The target is the 3-hydroxyacyl-ACP dehydratase FabZ from Bacillales.

Target sequence: MRLSSNEVRSLLPQDYPFVFVDSVLDYEIHDHITCLKNVSFNEWFFPGHFPDNPVFPGILLIEGMCQSIILLNKLSMGKTEDAKKKIFLFTAIKKARFLDTVKPGDQVIYKCRFIRLIDHAIFAEAEAMVGDKVVAKAEIHGCMSD

Starting binder sequence: GNSEKILARYESKFKFGNYNVTVIINIKSADPDEYDFSYSVTATPTSDEEDEELYREALKAGHQRAILILMKTIQ

Structure prediction before any mutation:
Amino acid sequence: MRLSSNEVRSLLPQDYPFVFVDSVLDYEIHDHITCLKNVSFNEWFFPGHFPDNPVFPGILLIEGMCQSIILLNKLSMGKTEDAKKKIFLFTAIKKARFLDTVKPGDQVIYKCRFIRLIDHAIFAEAEAMVGDKVVAKAEIHGCMSD
Amino acid sequence: GNSEKILARYESKFKFGNYNVTVIINIKSADPDEYDFSYSVTATPTSDEEDEELYREALKAGHQRAILILMKTIQ
Repeated sequence: MRLSSNEVRSLLPQDYPFVFVDSVLDYEIHDHITCLKNVSFNEWFFPGHFPDNPVFPGILLIEGMCQSIILLNKLSMGKTEDAKKKIFLFTAIKKARFLDTVKPGDQVIYKCRFIRLIDHAIFAEAEAMVGDKVVAKAEIHGCMSD
Repeated sequence: GNSEKILARYESKFKFGNYNVTVIINIKSADPDEYDFSYSVTATPTSDEEDEELYREALKAGHQRAILILMKTIQ
């Protein structure tokens, strides 16, 4: 199963310019998701990060992982009216590591999976990859609003 | 010995419509190459009238504020 950019944007609560997932490549509800972000030189943050040396900010890789987890959660809830009204609130990012740089022209693959789901709490592992390299990883904790 | 260390605490408050938004961020290092972030975003109405859609937008604005703070801190 794959989701287009239009479908991704219809599910995410974030709007431009804070959308960091272009499409969903694959997923298994209640378990894992694989998402894609194409990195363009025209991203709004590159002029300041950094002049003459564009580097995708590490914290925005974490945000892309978070958005991938939101997508998995909403896909797992079956796209009901109730699922669209719920807000996912991040509470902690644990064990974050920034292992390599991401530059214009790269394709970032987010691989995220649920570790544990308890009532309204979600615990997930996430990695960002370029080619065969893991460029960032973290454990992400959050909860759904009622 | 001192592998876990509190690096920074940030607090930002702002108004969004009829909500007071508070963003709190704590950054820790559990290992030289590893970070833990804890943060909260809360939105409290300034009046008795509540607007569920505006509340959601206020929380979203708070989250965006947290990301911008973290971008300045971690590169």

All structures and binding outcomes here come from computed predictions, and none has been measured.

## Trial 1: position 33

The first substitution in the binder is Asp33Glu, which is predicted to leave binding about unchanged. Either acid only grazes target Ala96 and Arg97 from this loop, so the extra length finds no new partner. The starting sequence remains the working design.

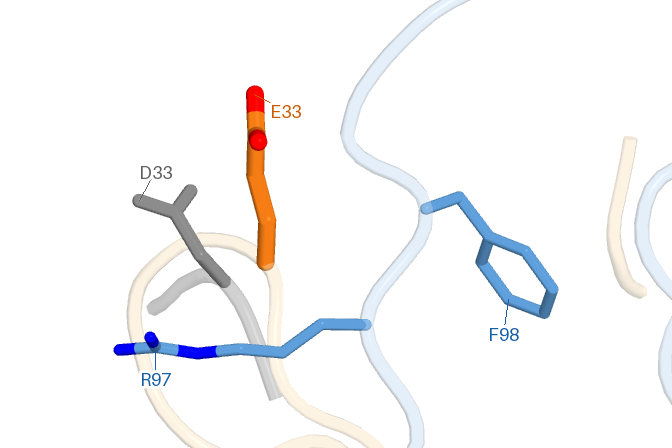
Asp33Glu with target Arg97 and Phe98, showing the old side chain in gray, the new in orange and target residues in blue. Each close-up shows one of several predicted models, with close polar atoms joined by dashes; the text follows the consensus of the predictions, so the two can differ.

## Trial 2: position 39

Carrying Tyr39Asn, the binder is predicted to bind about as well as the working design. This residue lies in the binder's third strand, which pairs with a target strand. Asparagine keeps the backbone pairing with target Thr91 and the contact with Phe90, and adds a hydrogen bond to the Phe90 backbone. The ring appears dispensable, but the substitution is not kept.

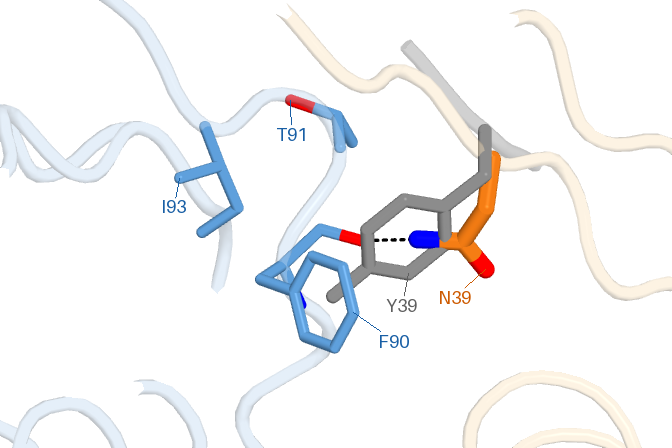
Tyr39Asn with target Phe90, Thr91 and Ile93.

## Trial 3: positions 37, 56, 59 and 64

With Phe37Leu, Arg56Gln, Leu59Lys and Gln64Phe, binding is expected to decrease. In the binder's helix, positions 56 and 59 both lose target Ile87, and Gln56 trades a hydrogen bond to the target's Lys85 backbone for one to Ser145. Positions 37 and 64 keep their partners. Reduced nonpolar contact may contribute, but no substitution is isolated, and all are discarded.

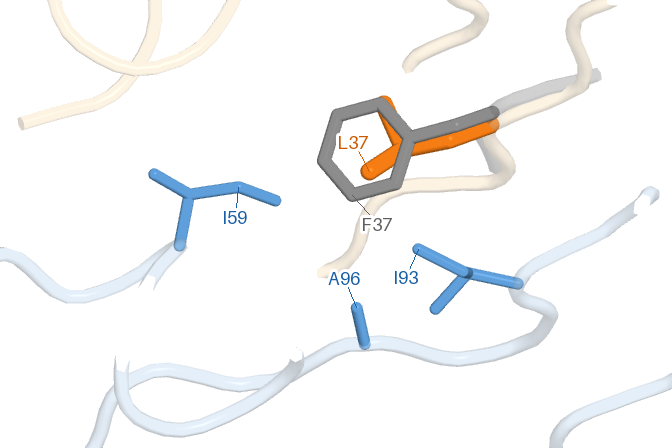
Phe37Leu with target Ile59, Ile93 and Ala96.

## Trial 4: positions 33 and 68

The form with Asp33Tyr and Leu68Ile performs worse in the model than the working design. Tyr33 only brushes target Phe98 and Leu99. In the helix, Leu68 rests against target Phe18, whereas Ile68, branched nearer the backbone, makes no lasting contact. That loss is a plausible but unproven cause, and the pair is dropped.

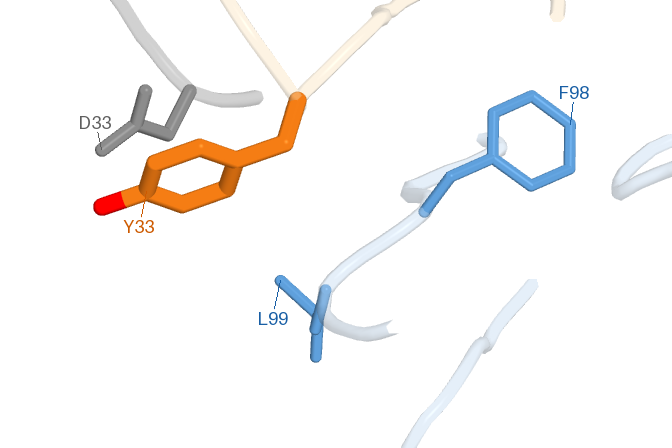
Asp33Tyr with target Phe98 and Leu99, the old binder overlaid on the new pose.

## Trial 5: positions 36 and 39

Asp36Lys with Tyr39Gln makes for a far worse predicted binder. Asp36 lies against target Lys94 and hydrogen-bonds to the Lys95 backbone. Lysine loses that bond and puts a positive charge beside Lys94, while Gln39 loses target Phe90. Repulsion and poorer packing may both matter, and neither strand substitution is kept.

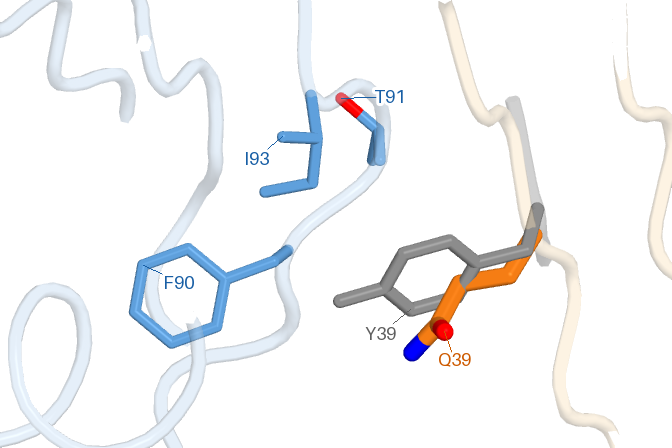
Tyr39Gln with target Phe90, Thr91 and Ile93.

## Trial 6: positions 39 and 40

Following Tyr39Val and Ser40Ala, the target is predicted to be bound better. Val39 preserves the contacts with target Phe90 and Thr91, and position 40 has no persistent contact before or after. Binder His63 gives up its hydrogen bond to target Glu63, instead meeting Leu89 and bonding to the Phe90 backbone. Valine's preference for strands may help, although the substitutions are not separated. Both enter the working design.

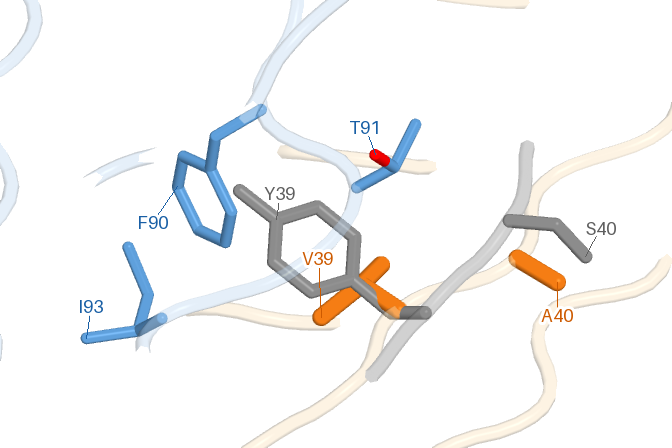
Tyr39Val and Ser40Ala with target Phe90, Thr91 and Ile93.

## Trial 7: position 37

Next is Phe37Leu alone, which leaves predicted binding about the same. Leucine retains the backbone pairing and side-chain contact with target Ile93 but no longer reaches Ala96 or Phe98. A smaller hydrophobic residue seems adequate in this background. Phe37 stays.

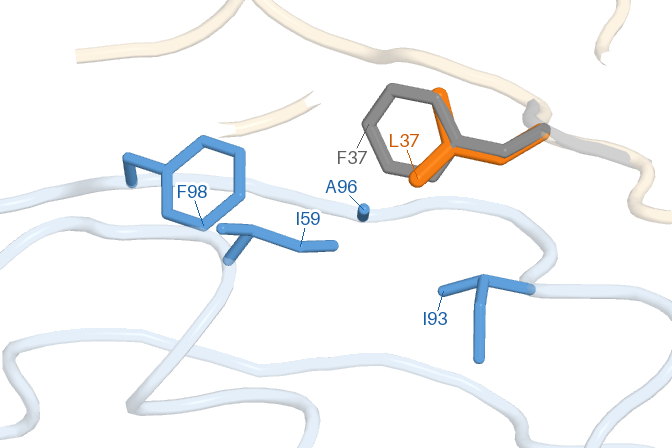
Phe37Leu with target Ile59, Ile93, Ala96 and Phe98.

## Trial 8: positions 35, 37, 68 and 74

Carrying Tyr35Arg, Phe37Tyr, Leu68Ala and Ile74Val, the binder is predicted to be far weaker than the working design. Arg35 keeps the backbone bonds to target Lys95 and Ala96. However, Tyr37 loses target Ala96 and Phe98, Ala68 loses Phe18 and Trp44, and Val74 withdraws to the fringe of Phe98. These hydrophobic losses probably accumulate, and the set is discarded.

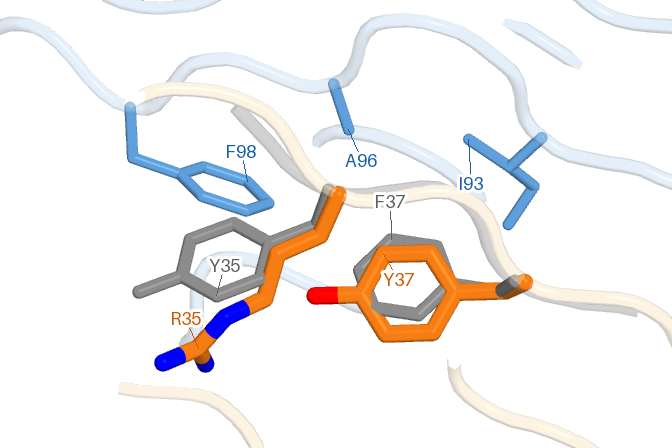
Phe37Tyr and Tyr35Arg with target Ile93, Ala96 and Phe98.

## Trial 9: position 60

With Lys60Leu, binding is expected to increase. This helix lysine touches target Pro13 and Ile87 and hydrogen-bonds to the Pro13 backbone, whereas leucine lies against Gln14. Binder Tyr35 regains target Phe98, and binder Phe37 shifts from Ala96 and Phe98 to Ile59. Leucine may avoid the cost of partly burying a charge among nonpolar neighbors. It joins the working design.

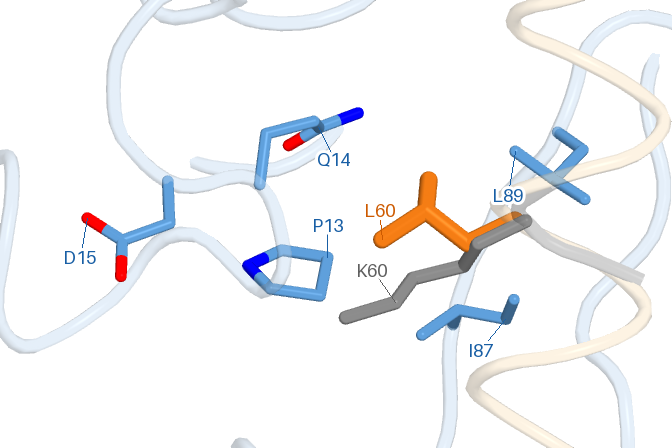
Lys60Leu with target Pro13, Gln14, Asp15, Ile87 and Leu89.

## Trial 10: position 56

The Arg56Thr form performs on a par with the working design in the model. Both helix residues contact target Ile87, suggesting that arginine's length and charge are unnecessary here. The substitution is not carried forward.

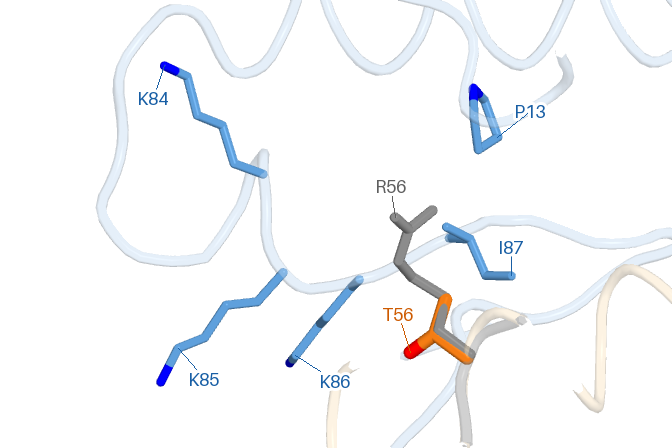
Arg56Thr with target Pro13, Lys84, Lys85, Lys86 and Ile87.

## Trial 11: positions 35, 36, 41 and 64

Together, Tyr35Arg, Asp36Glu, Val41Ile and Gln64Glu make for a better predicted binder. Arg35 keeps its backbone bonds and adds packing against target Ala96. Glu36 loses the bond to the target's Lys95 backbone but keeps an acid beside Lys94. Glu64 still meets target Phe18, and position 41 stays clear of the target.

The salt bridge to target Arg97 passes from binder Glu34 to Asp33, while binder Ser38 and Leu60 gain target Ala92 and Ile87, respectively. No single substitution can be credited, and all four enter the working design.

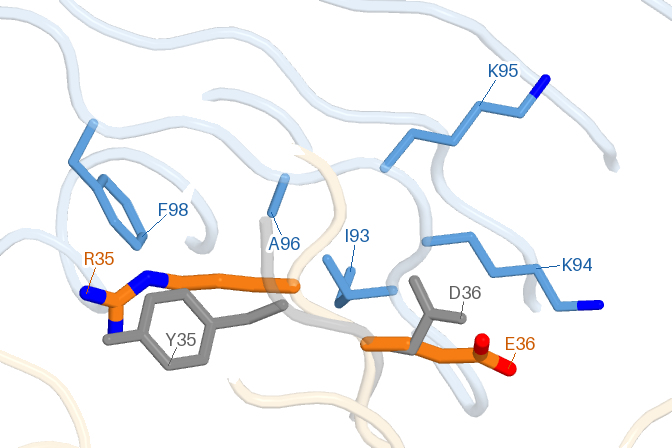
Tyr35Arg and Asp36Glu with target Ile93, Lys94, Lys95, Ala96 and Phe98.

## Trial 12: position 37

Following Phe37Tyr, the target is expected to be bound less well. Phe37 now sits among target Ile59, Phe90 and Ile93. Tyrosine keeps both isoleucines but loses Phe90, as does binder Ile67. The added hydroxyl probably fits poorly in this nonpolar site, and Phe37 is retained.

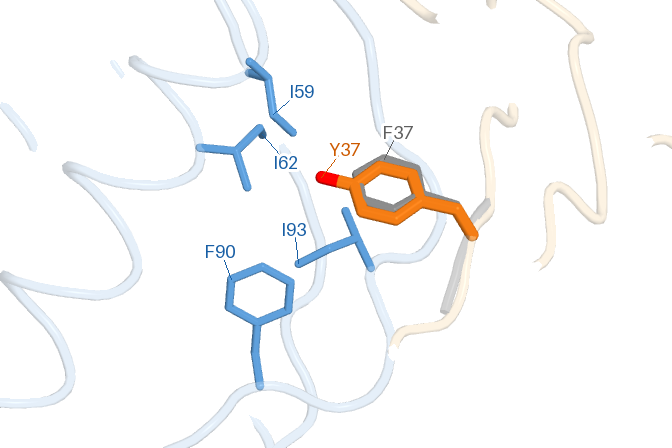
Phe37Tyr with target Ile59, Ile62, Phe90 and Ile93.

## Trial 13: positions 32, 34, 36 and 56

This trial combines Pro32Arg, Glu34Met, Glu36Arg and Arg56Glu, and predicted binding is far worse. In the loop, Arg32 only skims target Phe98, and Met34 contacts Lys95. Glu56 leaves target Lys85 for Ser145. Arg36 places a positive charge beside target Lys94, as in trial 5, making repulsion a plausible contributor. None is kept.

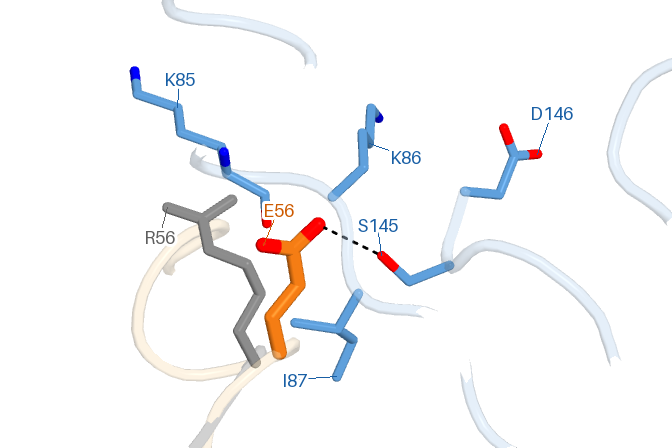
Arg56Glu with target Lys85, Lys86, Ile87, Ser145 and Asp146.

## Trial 14: position 73

Carrying Thr73Ile, the binder is predicted to be about as strong as the working design. Neither residue engages the target from this late helix position, so the added hydrophobic surface has no partner there. Thr73 stays.

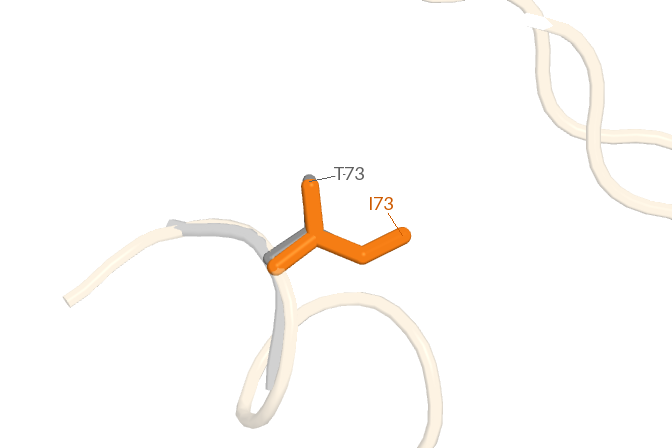
Thr73Ile, with no target residue near enough to draw.

## Trial 15: position 63

With His63Lys, binding is expected to decrease. In the working design, this helix histidine hydrogen-bonds to target Glu63 and contacts Leu89 and Phe90. Lysine keeps those partners and forms a salt bridge with Glu63, but binder Phe37, Ser38 and Ile67 lose target Phe90, Ala92 and Ile59, respectively. The ion pair may not repay the disturbed packing and the cost of burying a charge. His63 is retained.

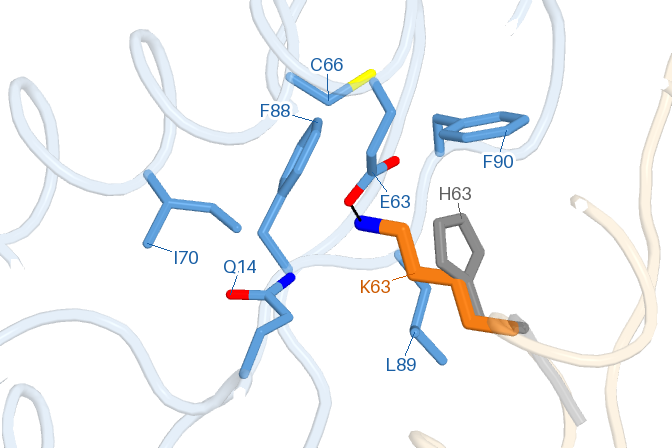
His63Lys with target Gln14, Glu63, Leu89 and Phe90.

## Trial 16: positions 33 and 37

The form with Asp33Glu and Phe37Tyr performs worse in the model than the working design. Glu33 preserves the salt bridge to target Arg97, while Tyr37 again loses target Phe90, and binder Ile67 loses Ile59 and Phe90. Trial 12 suggests that the tyrosine alone accounts for the decline. Both are dropped.

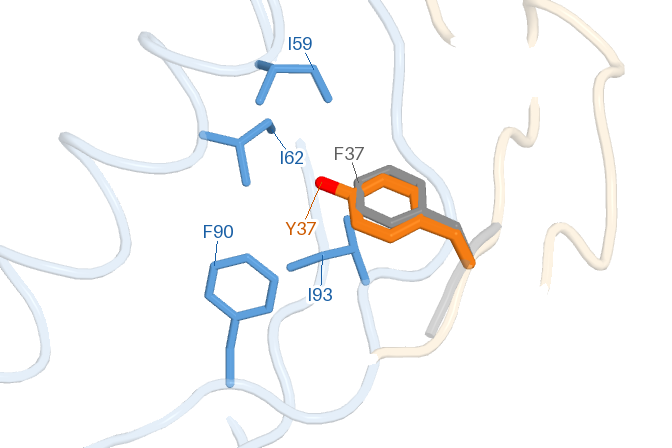
Phe37Tyr with target Ile59, Ile62, Phe90 and Ile93.

## Trial 17: positions 37 and 43

Phe37Tyr with Ala43Ile makes for a worse predicted binder. Strand position 43 has no stable target contact with either residue. The losses around binder Tyr37 and Ile67 recur, and binder Leu68 also leaves target Trp44. Tyrosine is again the likely cause, and the pair is discarded.

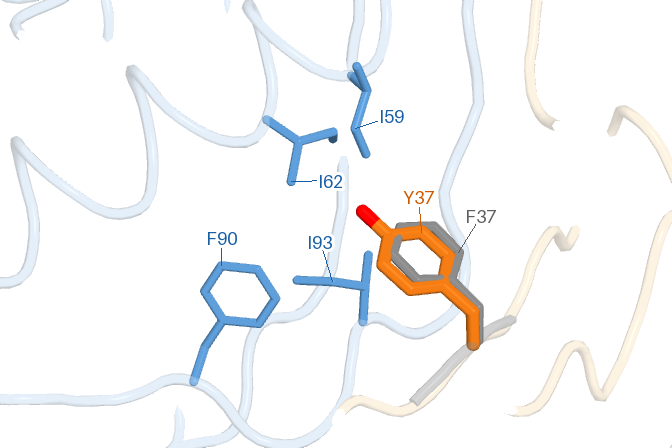
Phe37Tyr beside target Ile59, Ile62, Phe90 and Ile93.

## Trial 18: position 44

Following Thr44Val, the target is predicted to be bound about as well as by the working design. The two side chains have similar shapes, and neither engages the target from this strand position. Thr44 stays.

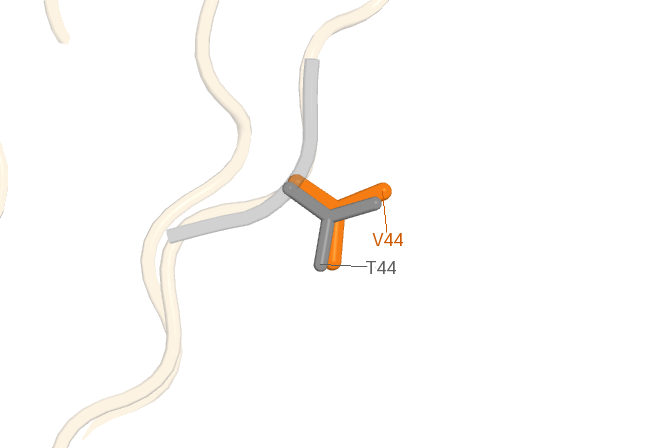
Thr44Val, with no target residue near enough to draw.

## The resulting design

The best design is that of trial 11, carrying Tyr35Arg, Asp36Glu, Tyr39Val, Ser40Ala, Val41Ile, Lys60Leu and Gln64Glu. It is predicted to bind far better than the starting binder, with a confidently modelled interface.

Final binder sequence: GNSEKILARYESKFKFGNYNVTVIINIKSADPDEREFSVAITATPTSDEEDEELYREALLAGHERAILILMKTIQ

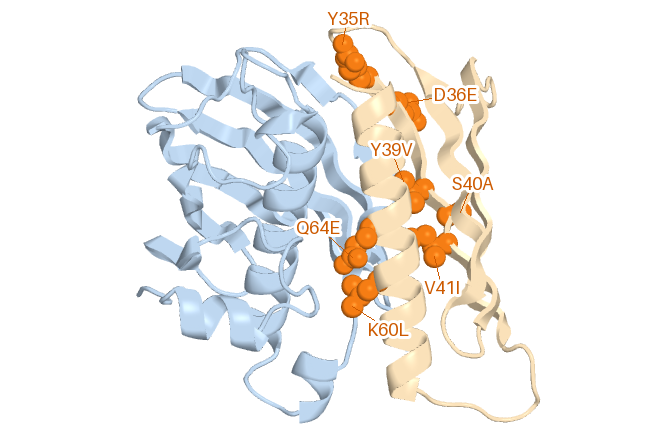
The final complex, with the target pale blue, the binder pale orange and side chains that differ from the start as orange spheres.

## What the predictions favor

The predictions favor a binder strand whose positions 35, 37 and 39 pair with the target backbone between Thr91 and Ala96. Position 37 needs a nonpolar side chain, with phenylalanine fitting target Ile59, Phe90 and Ile93. Valine suits position 39. Acids at 33 and 36 complement target Arg97 and Lys94.

On the helix, leucine is favored over lysine at 60, beside target Pro13 and Ile87, and histidine over lysine at 63, facing target Glu63. Binder Ile67, Leu68, Leu70, Met71 and the following Ile74 cover a hydrophobic surface that includes target Phe18, Trp44, Ile59 and Phe98, although none is tested alone.

The clearest substitutions to avoid are Phe37Tyr and His63Lys. A positive charge at 36 and replacement of Leu68 also look unfavorable, though both appear only in combinations. Position 56 tolerates threonine, and the substitutions at 44 and 73, away from the target, offer no predicted gain.